Nanobody substitutions against an SgcJ/EcaC family oxidoreductase

The target, an SgcJ/EcaC family oxidoreductase from Streptomyces phaeochromogenes: MGSAGSALPQLKRLIQRQADAWNRGDGTAFANTYAEDAEFITFDGTHLRGRPEMARNFQIYFDHYTKGTRLVFTKVPVTLRYPTPTTAVMITNGCVANPGEPECRPDSHSVQTYVAAHRERGWELVSFQNTRVQNLLPPPRT

The starting nanobody, numbered sequentially along its chain: QVQLVESGGGLVQAGGSLRLSCAASGSTISTYTVGWYRQAPGKQRELVAAILGGRIIFYADSVKGRFTLSRDNAKNTVYLQMNSLKPEDTAVYYCNVVMSREYWGQGTQVTVSS

The predicted pose of the binder on its target:
Amino acid sequence: MGSAGSALPQLKRLIQRQADAWNRGDGTAFANTYAEDAEFITFDGTHLRGRPEMARNFQIYFDHYTKGTRLVFTKVPVTLRYPTPTTAVMITNGCVANPGEPECRPDSHSVQTYVAAHRERGWELVSFQNTRVQNLLPPPRT
Amino acid sequence: QVQLVESGGGLVQAGGSLRLSCAASGSTISTYTVGWYRQAPGKQRELVAAILGGRIIFYADSVKGRFTLSRDNAKNTVYLQMNSLKPEDTAVYYCNVVMSREYWGQGTQVTVSS
């Protein structure tokens, strides 16, 4: 039986590989940290399905939007739960730092949901969603 | 299996306009990443414009402000409106859709004369 202790070390290695791929701008390497059939949802609601779409999309993103930035995980995990013995749900906190800056952009703080499945090769990331932390407008009544 | 057919290429004078179409069959493409690429003789294929994950539109710097990407979901078709064409826009233009694998059209020639 796969155990809770086994998932966290492997999930941390996958997340480190993601940060490394982001930091060097490698879309294929980033997508390869996910299962072939994974579902990926960006902070703005863009839905990418499977490694080929993820790899292409991240390569465009890294070349044109995030060049030189660093992906930072600020808490891993916030939560780690096992709804079944072969399914893990992990919540993390993260942010992005601009080139040459030691701290993250204030508007980039975010919360991630990862879903992982235990398969023949161990734990694989099968779903991801990113929510950017935002201040909402005041309610319409005061 | 997805099939892509590009159309709308041709010969045009500099400053002119063309509208390229990419018609898809075999699967709905409206939520997937769709891109226009071009390849000039002796050069590598380059990305021109794309709809990323069916939501966000990207343009290469060389065409920004001159080219407009749009879609008609009812016709399962993506368009590239090319205005203010320059001789350096001369290339074969290809449509690409990324799903579980990449699908490519056969391309359409655009020639811009000075």
């Amino acid at each position: 039986m796969g155990s809770a202790g086994s998932a966290l070390p492997q999930l941390k290695r996958l997340i480190q590989r993601q940060a490394d791929a982001w930091n060097r701008g490698d879309g294929t390497a980033f997508a390869n940290t996910y299962a072939e059939d994974a579902e990926f949802i960006t902070f703005d609601g863009t839905h990418l399905r499977g490694r080929p779409e993820m790899a292409r999309n991240f390569q465009i993103y890294f070349d044109h939007y995030t060049k030189g930035t660093r992906l930072v995980f600020t808490k891993v995990p916030v939560t780690l739960r096992y709804p079944t013995p072969t399914t893990a749900v992990m919540i993390t906190n993260g942010c992005v730092a601009n080139p040459g800056e030691p701290e993250c952009r204030p508007d980039s703080h975010s919360v991630q949901t990862y879903v992982a499945a235990h398969r023949e090769r161990g734990w694989e990331l099968v779903s991801f969603q990113n929510t950017r932390v935002q201040n909402l407008l005041p309610p319409p009544r005061t | 299996q997805v099939q892509l057919v590009e159309s709308g290429g041709g010969l045009v004078q500099a400053g002119g306009s063309l509208r390229l179409s990419c018609a898809a069959s075999g699967s709905t493409i409206s939520t997937y990443t769709v891109g226009w690429y071009r390849q000039a003789p002796g050069k590598q294929r380059e990305l021109v414009a794309a709809i990323l994950g069916g939501r966000i539109i990207f343009y290469a710097d060389s065409v920004k402000g001159r080219f407009t990407l749009s879609r008609d979901n009812a016709k399962n078709t993506v368009y590239l409106q090319m205005n203010s064409l320059k001789p350096e826009d001369t290339a074969v233009y290809y449509c690409n859709v990324v799903m579980s694998r990449e699908y490519w059209g056969q391309g359409t020639q655009v020639t811009v004369s000075s």

All structures and binding outcomes here were predicted, not measured.

1. The first round combined T33W in CDR1 with V98K in CDR3. Binder T33 had hydrogen-bonded to target E53 and N57, and V98 had rested against target P52, E53 and R56. Computed binding went down sharply, and no reliable pose emerged. Tryptophan may have been too bulky, or lysine repelled by target R56. The starting nanobody remained the working design.

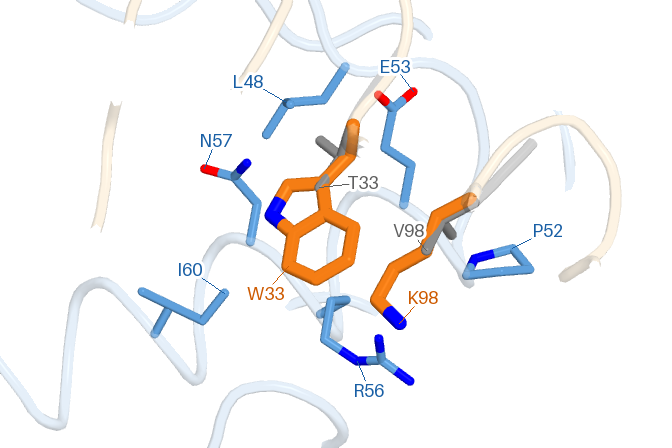
T33W and V98K overlaid on the earlier pose near target E53, R56 and N57, with old side chains gray, new ones orange and target residues blue. The close-ups each come from a single predicted structure, whose polar contacts are dashed; the description keeps to bonds found in a majority of the models.

2. M99A and R101K changed two CDR3 residues at the interface's edge: M99 had grazed target R49, P52 and E53, and R101 only P52. Predicted affinity decreased, and the pair was dropped. The variant could not be placed with confidence, which such faint contacts do not explain.

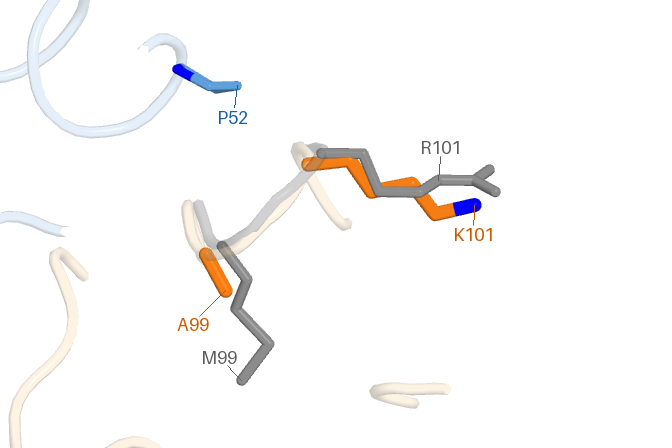
M99A and R101K beside target P52.

3. T31R in CDR1 came with E102D in CDR3. Binder T31 had hydrogen-bonded to target R49, and E102 had formed a salt bridge with target R56. The modelled interface improved, making this the working design. R31 formed a salt bridge with target E53, hydrogen-bonded to the H47 backbone and lay against R49 despite their like charges. D102 kept the bridge to R56. Arginine's reach probably helped, although neither substitution was tested alone.

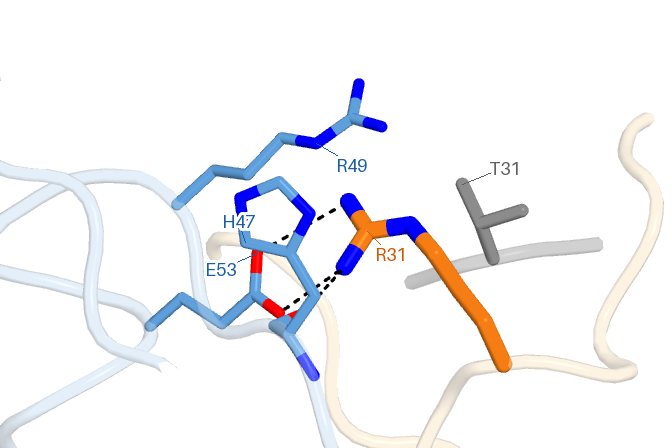
T31R with target H47, R49 and E53.

4. R55L in CDR2 was paired with V98L. Binder R55 had lain along target D44, G45 and T46, with a salt bridge and hydrogen bond to D44, while V98 touched target R56. The variant was a poorer predicted binder and was set aside. L55 turned to target F43 and Y65, and L98 contacted R56, N57 and I60. These new contacts perhaps could not replace the polar hold on D44.

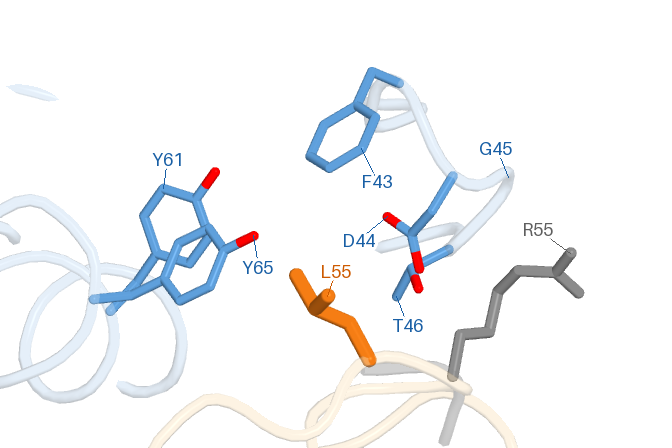
R55L among target F43, D44, G45, T46 and Y65.

5. Next came L52S in CDR2 and D102G. Binder L52 had nestled against target Y61 and Y65, and D102 had paired with target R56. The substitutions were predicted to impair binding severely and were not kept. No dependable pose was found, plausibly because a hydrophobic contact and a salt bridge were removed together.

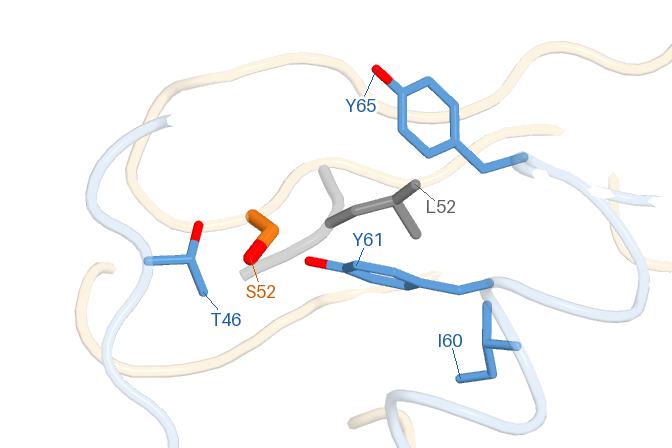
L52S overlaid on the earlier pose near target I60, Y61 and Y65.

6. L52F and G53N enlarged adjacent CDR2 residues. Binder L52 had met target Y61 and Y65, while G53 had only brushed target T46, N57 and Y61. Predicted affinity decreased steeply, leaving the working design unchanged. The variant's placement was uncertain. The loop may lack room for larger groups, and glycine permits backbone angles that most residues resist.

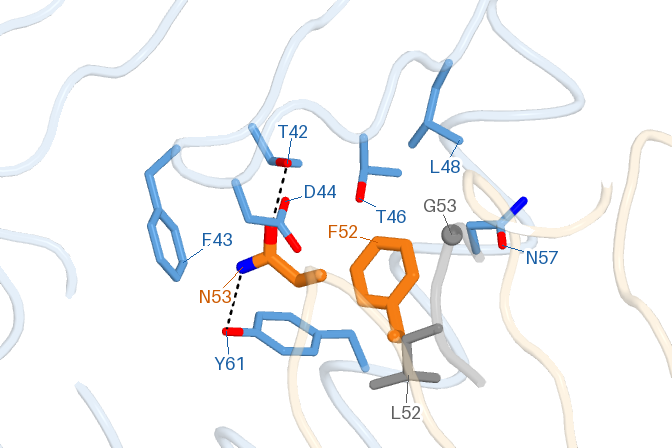
L52F and G53N near target T46, N57 and Y61.

7. This round joined Y32R in CDR1 to R55T. Binder Y32 had leaned on target E53, and R55 had covered target D44 through T46. Computed binding went down, so neither was retained. R32 gained a salt bridge to E53, and T55 hydrogen-bonded to D44, but binder R31 lost its bridge to E53 and its hold on target H47 and R49. The neighboring arginines may have competed for one carboxylate.

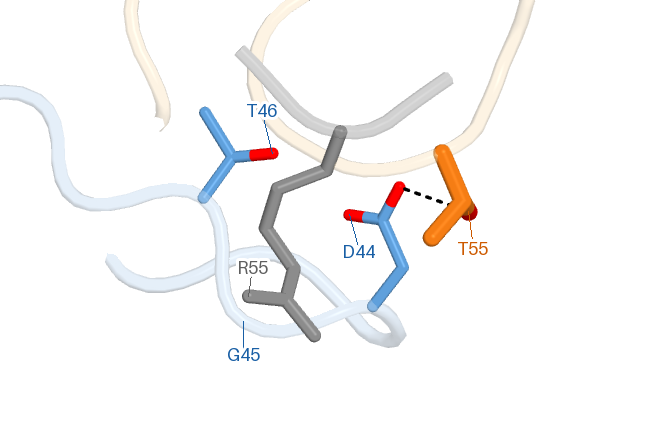
R55T beside target D44, G45 and T46.

8. R31Y and S100Y put tyrosines into CDR1 and CDR3. Binder R31 had engaged target H47, R49 and E53, whereas S100 had skimmed target P52. The modelled interface deteriorated, and the variant was discarded. In a shifted pose, Y31 made only a backbone hydrogen bond to R49, while Y100 reached target E39, R49 and G50. Those contacts apparently did not compensate for losing arginine's network.

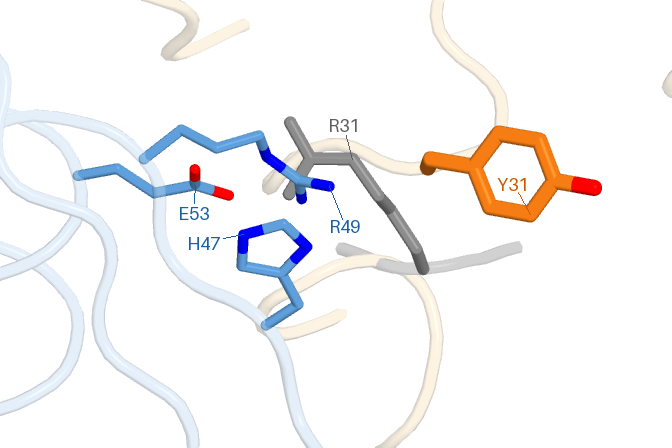
R31Y with target H47, R49 and E53.

9. G53T in CDR2 accompanied M99R in CDR3. Binder G53 had sat lightly against target T46, N57 and Y61, and M99 against target E53. The result was a much poorer predicted binder, and was not pursued. The pose moved, T53 found no stable partner, and R99 scarcely reached E53. Binder L52 left target Y61 and Y65, suggesting that a side chain at 53 may displace CDR2.

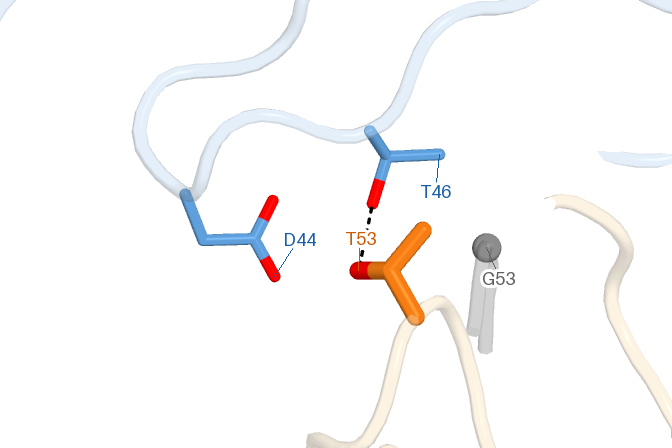
G53T near target D44 and T46, with the old binder overlaid on the new pose.

10. R31Y was tried again, now with I56V in CDR2. Binder R31 had linked target H47, R49 and E53, and I56 had touched target F43, D44 and Y65. Computed binding went down a long way, so the working design stood. No trustworthy pose resulted. Losing arginine was a likely cost, as in round 8, though the shorter valine may have contributed.

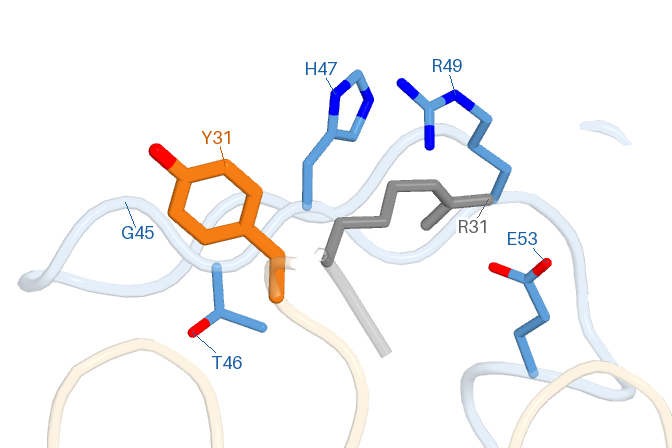
R31Y near target T46, H47, R49 and E53.

11. R55K and I56K placed two lysines in CDR2. Binder R55 had held the salt bridge to target D44, and I56 had contacted target F43, D44 and Y65. Predicted affinity increased, and this became the working design. K55 stayed along D44 through T46, while K56 took over the bridge and still touched Y65. Framework Y37 also regained a hydrogen bond to target R56, lost in round 3. Lysine probably suited this patch because it combines a greasy stem with a charged tip.

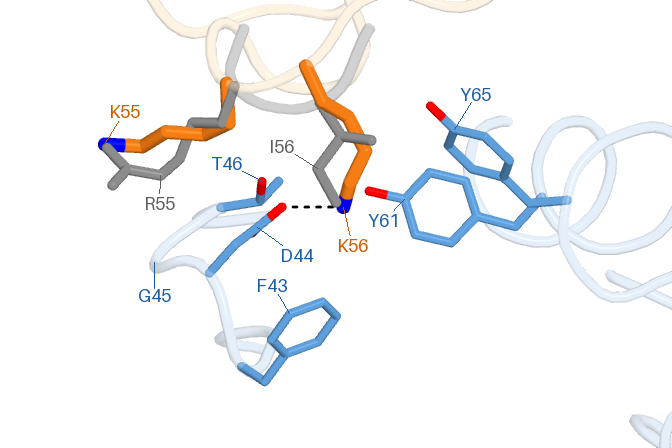
R55K and I56K among target F43, D44, G45, T46 and Y65.

12. L52T and K55N shortened two CDR2 side chains. Binder L52 had rested on target Y61, and K55 on target D44 through T46. The modelled interface deteriorated greatly, and both were rejected. T52 hydrogen-bonded to D44 and T46, but N55 held no lasting contact, and binder K56 lost its salt bridge. Small polar groups seemed poor replacements for the longer side chains' packing.

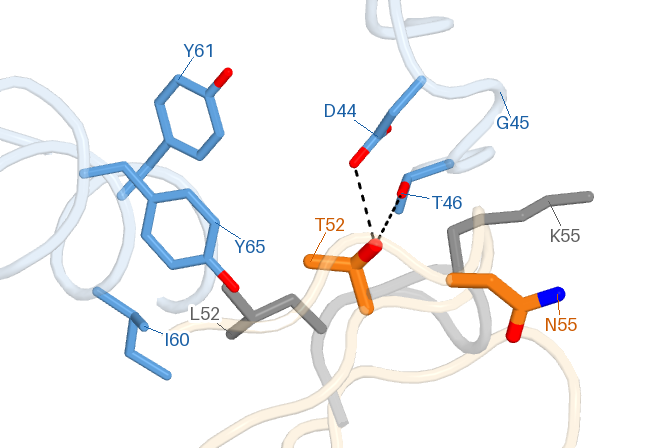
L52T and K55N near target D44, T46 and Y61.

13. Y32L in CDR1 and F58L in CDR2 exchanged aromatic rings for leucines. Binder Y32 had lain against target E53, and F58 against target H64. The pair was predicted to impair binding heavily and was abandoned. L32 hardly reached E53, L58 still met H64, and binder K56 lost its bridge to target D44. Flat rings may cover these surfaces better, although the contacts only partly explain so large a drop.

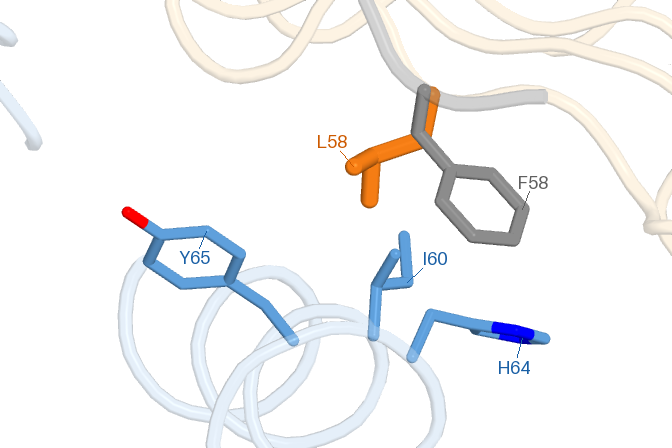
F58L with target I60, H64 and Y65.

14. V98I and S100N both altered CDR3. Binder V98 had contacted target R56, and S100 had grazed target P52. This was a better predicted binder and became the working design. I98 touched both E53 and R56 on the target helix, while N100 stayed peripheral, so isoleucine's extra carbon is the likelier, though unproven, cause. The gain came despite losing the bridge from binder K56 to target D44 and the contact of binder L52 with target Y61.

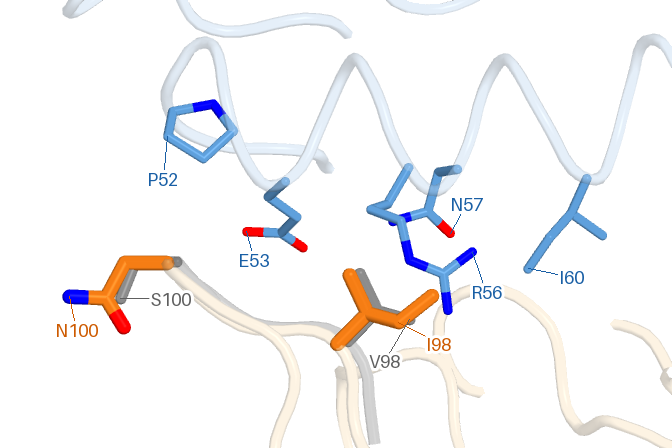
V98I and S100N near target P52, E53 and R56.

15. R31H and T33G changed CDR1. Binder R31 had engaged target H47, R49 and E53, and T33 had hydrogen-bonded to target N57. Predicted affinity decreased drastically, and the working design was kept. The model gave no convincing pose. Histidine presumably lacked arginine's reach and dependable charge, and glycine had no hydroxyl to offer N57.

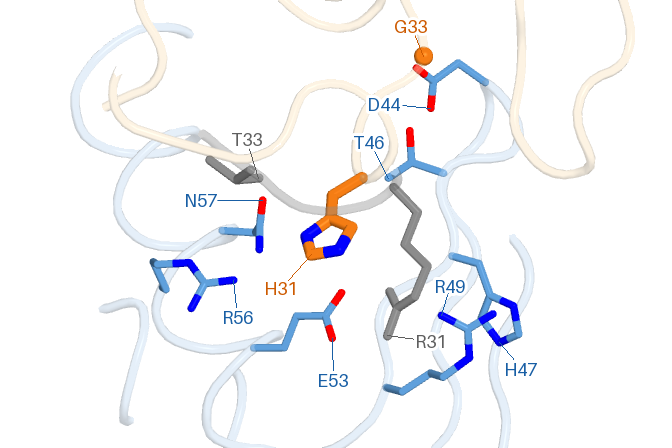
R31H and T33G near target H47, R49, E53 and N57.

16. N100G and D102G introduced two glycines into CDR3. Binder N100 had just brushed target P52, while D102 had lain against target R56 in a salt bridge. Computed binding went down markedly, and neither was adopted. As in round 5, which also included D102G, the pose was unresolved. This pointed to the lost bridge, though a floppier loop could also have mattered.

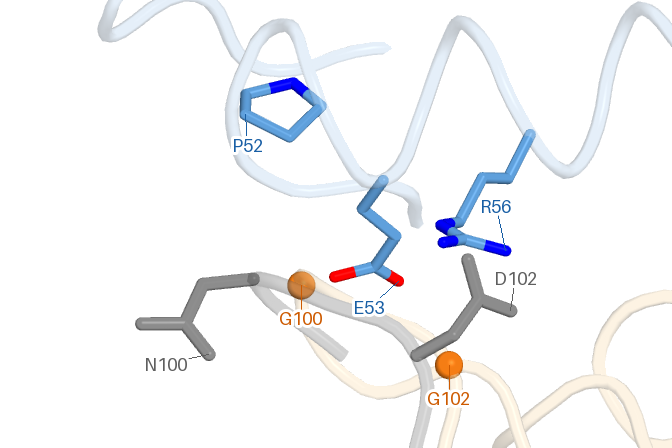
N100G and D102G near target P52, E53 and R56.

17. F58H in CDR2 was combined with I98R in CDR3. Binder F58 had touched target H64 and Y65, and I98 target E53 and R56. The variant was a far poorer predicted binder, with no credible pose, and was not kept. As with V98K, a positive charge may have clashed with target R56, while histidine made position 58 less hydrophobic.

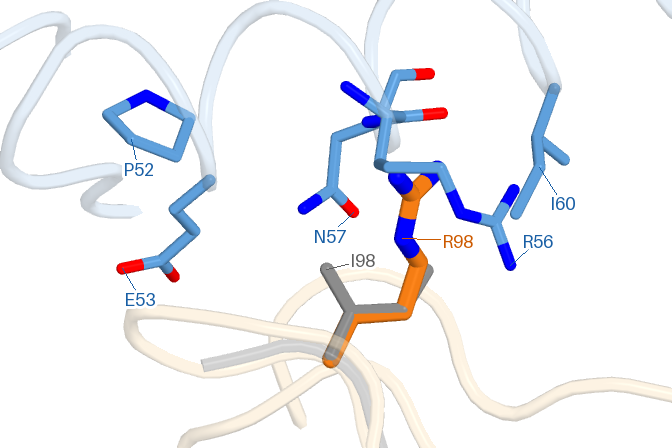
I98R overlaid on the earlier pose near target E53, R56 and I60.

The best design overall came from round 14 and carried T31R, R55K, I56K, V98I, S100N and E102D. It was a far better predicted binder than the start, with a confidently modelled interface.

Its sequence: QVQLVESGGGLVQAGGSLRLSCAASGSTISRYTVGWYRQAPGKQRELVAAILGGKKIFYADSVKGRFTLSRDNAKNTVYLQMNSLKPEDTAVYYCNVIMNRDYWGQGTQVTVSS

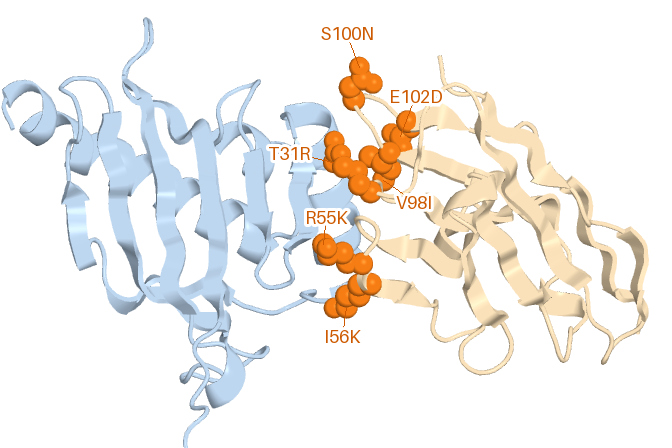
The final complex, with the target pale blue, the binder pale orange and side chains that differ from the start as orange spheres.

Against this target, the predictions favor a binder that grips the helix bearing E53, R56 and N57. That means arginine at binder 31 for target E53 and the H47 backbone, aspartate at 102 and tyrosine at 37 for target R56, and threonine at 33 for target N57. Position 98 suits a nonpolar, beta-branched side chain, with isoleucine in the best design. In CDR2, the predictions favor leucine at 52 and lysines at 55 and 56, whose value may lie in packing against target G45, T46 and Y65, since the D44 salt bridge proved dispensable. Aromatic rings at binder 32 and 58 cover target E53 and H64, respectively.

The predictions disfavor positive charge at binder 98, glycine at 102, a side chain at 53, shorter residues at 55, and replacing R31, T33 or L52. Because every round changed two residues, these preferences remain inferences from pairs.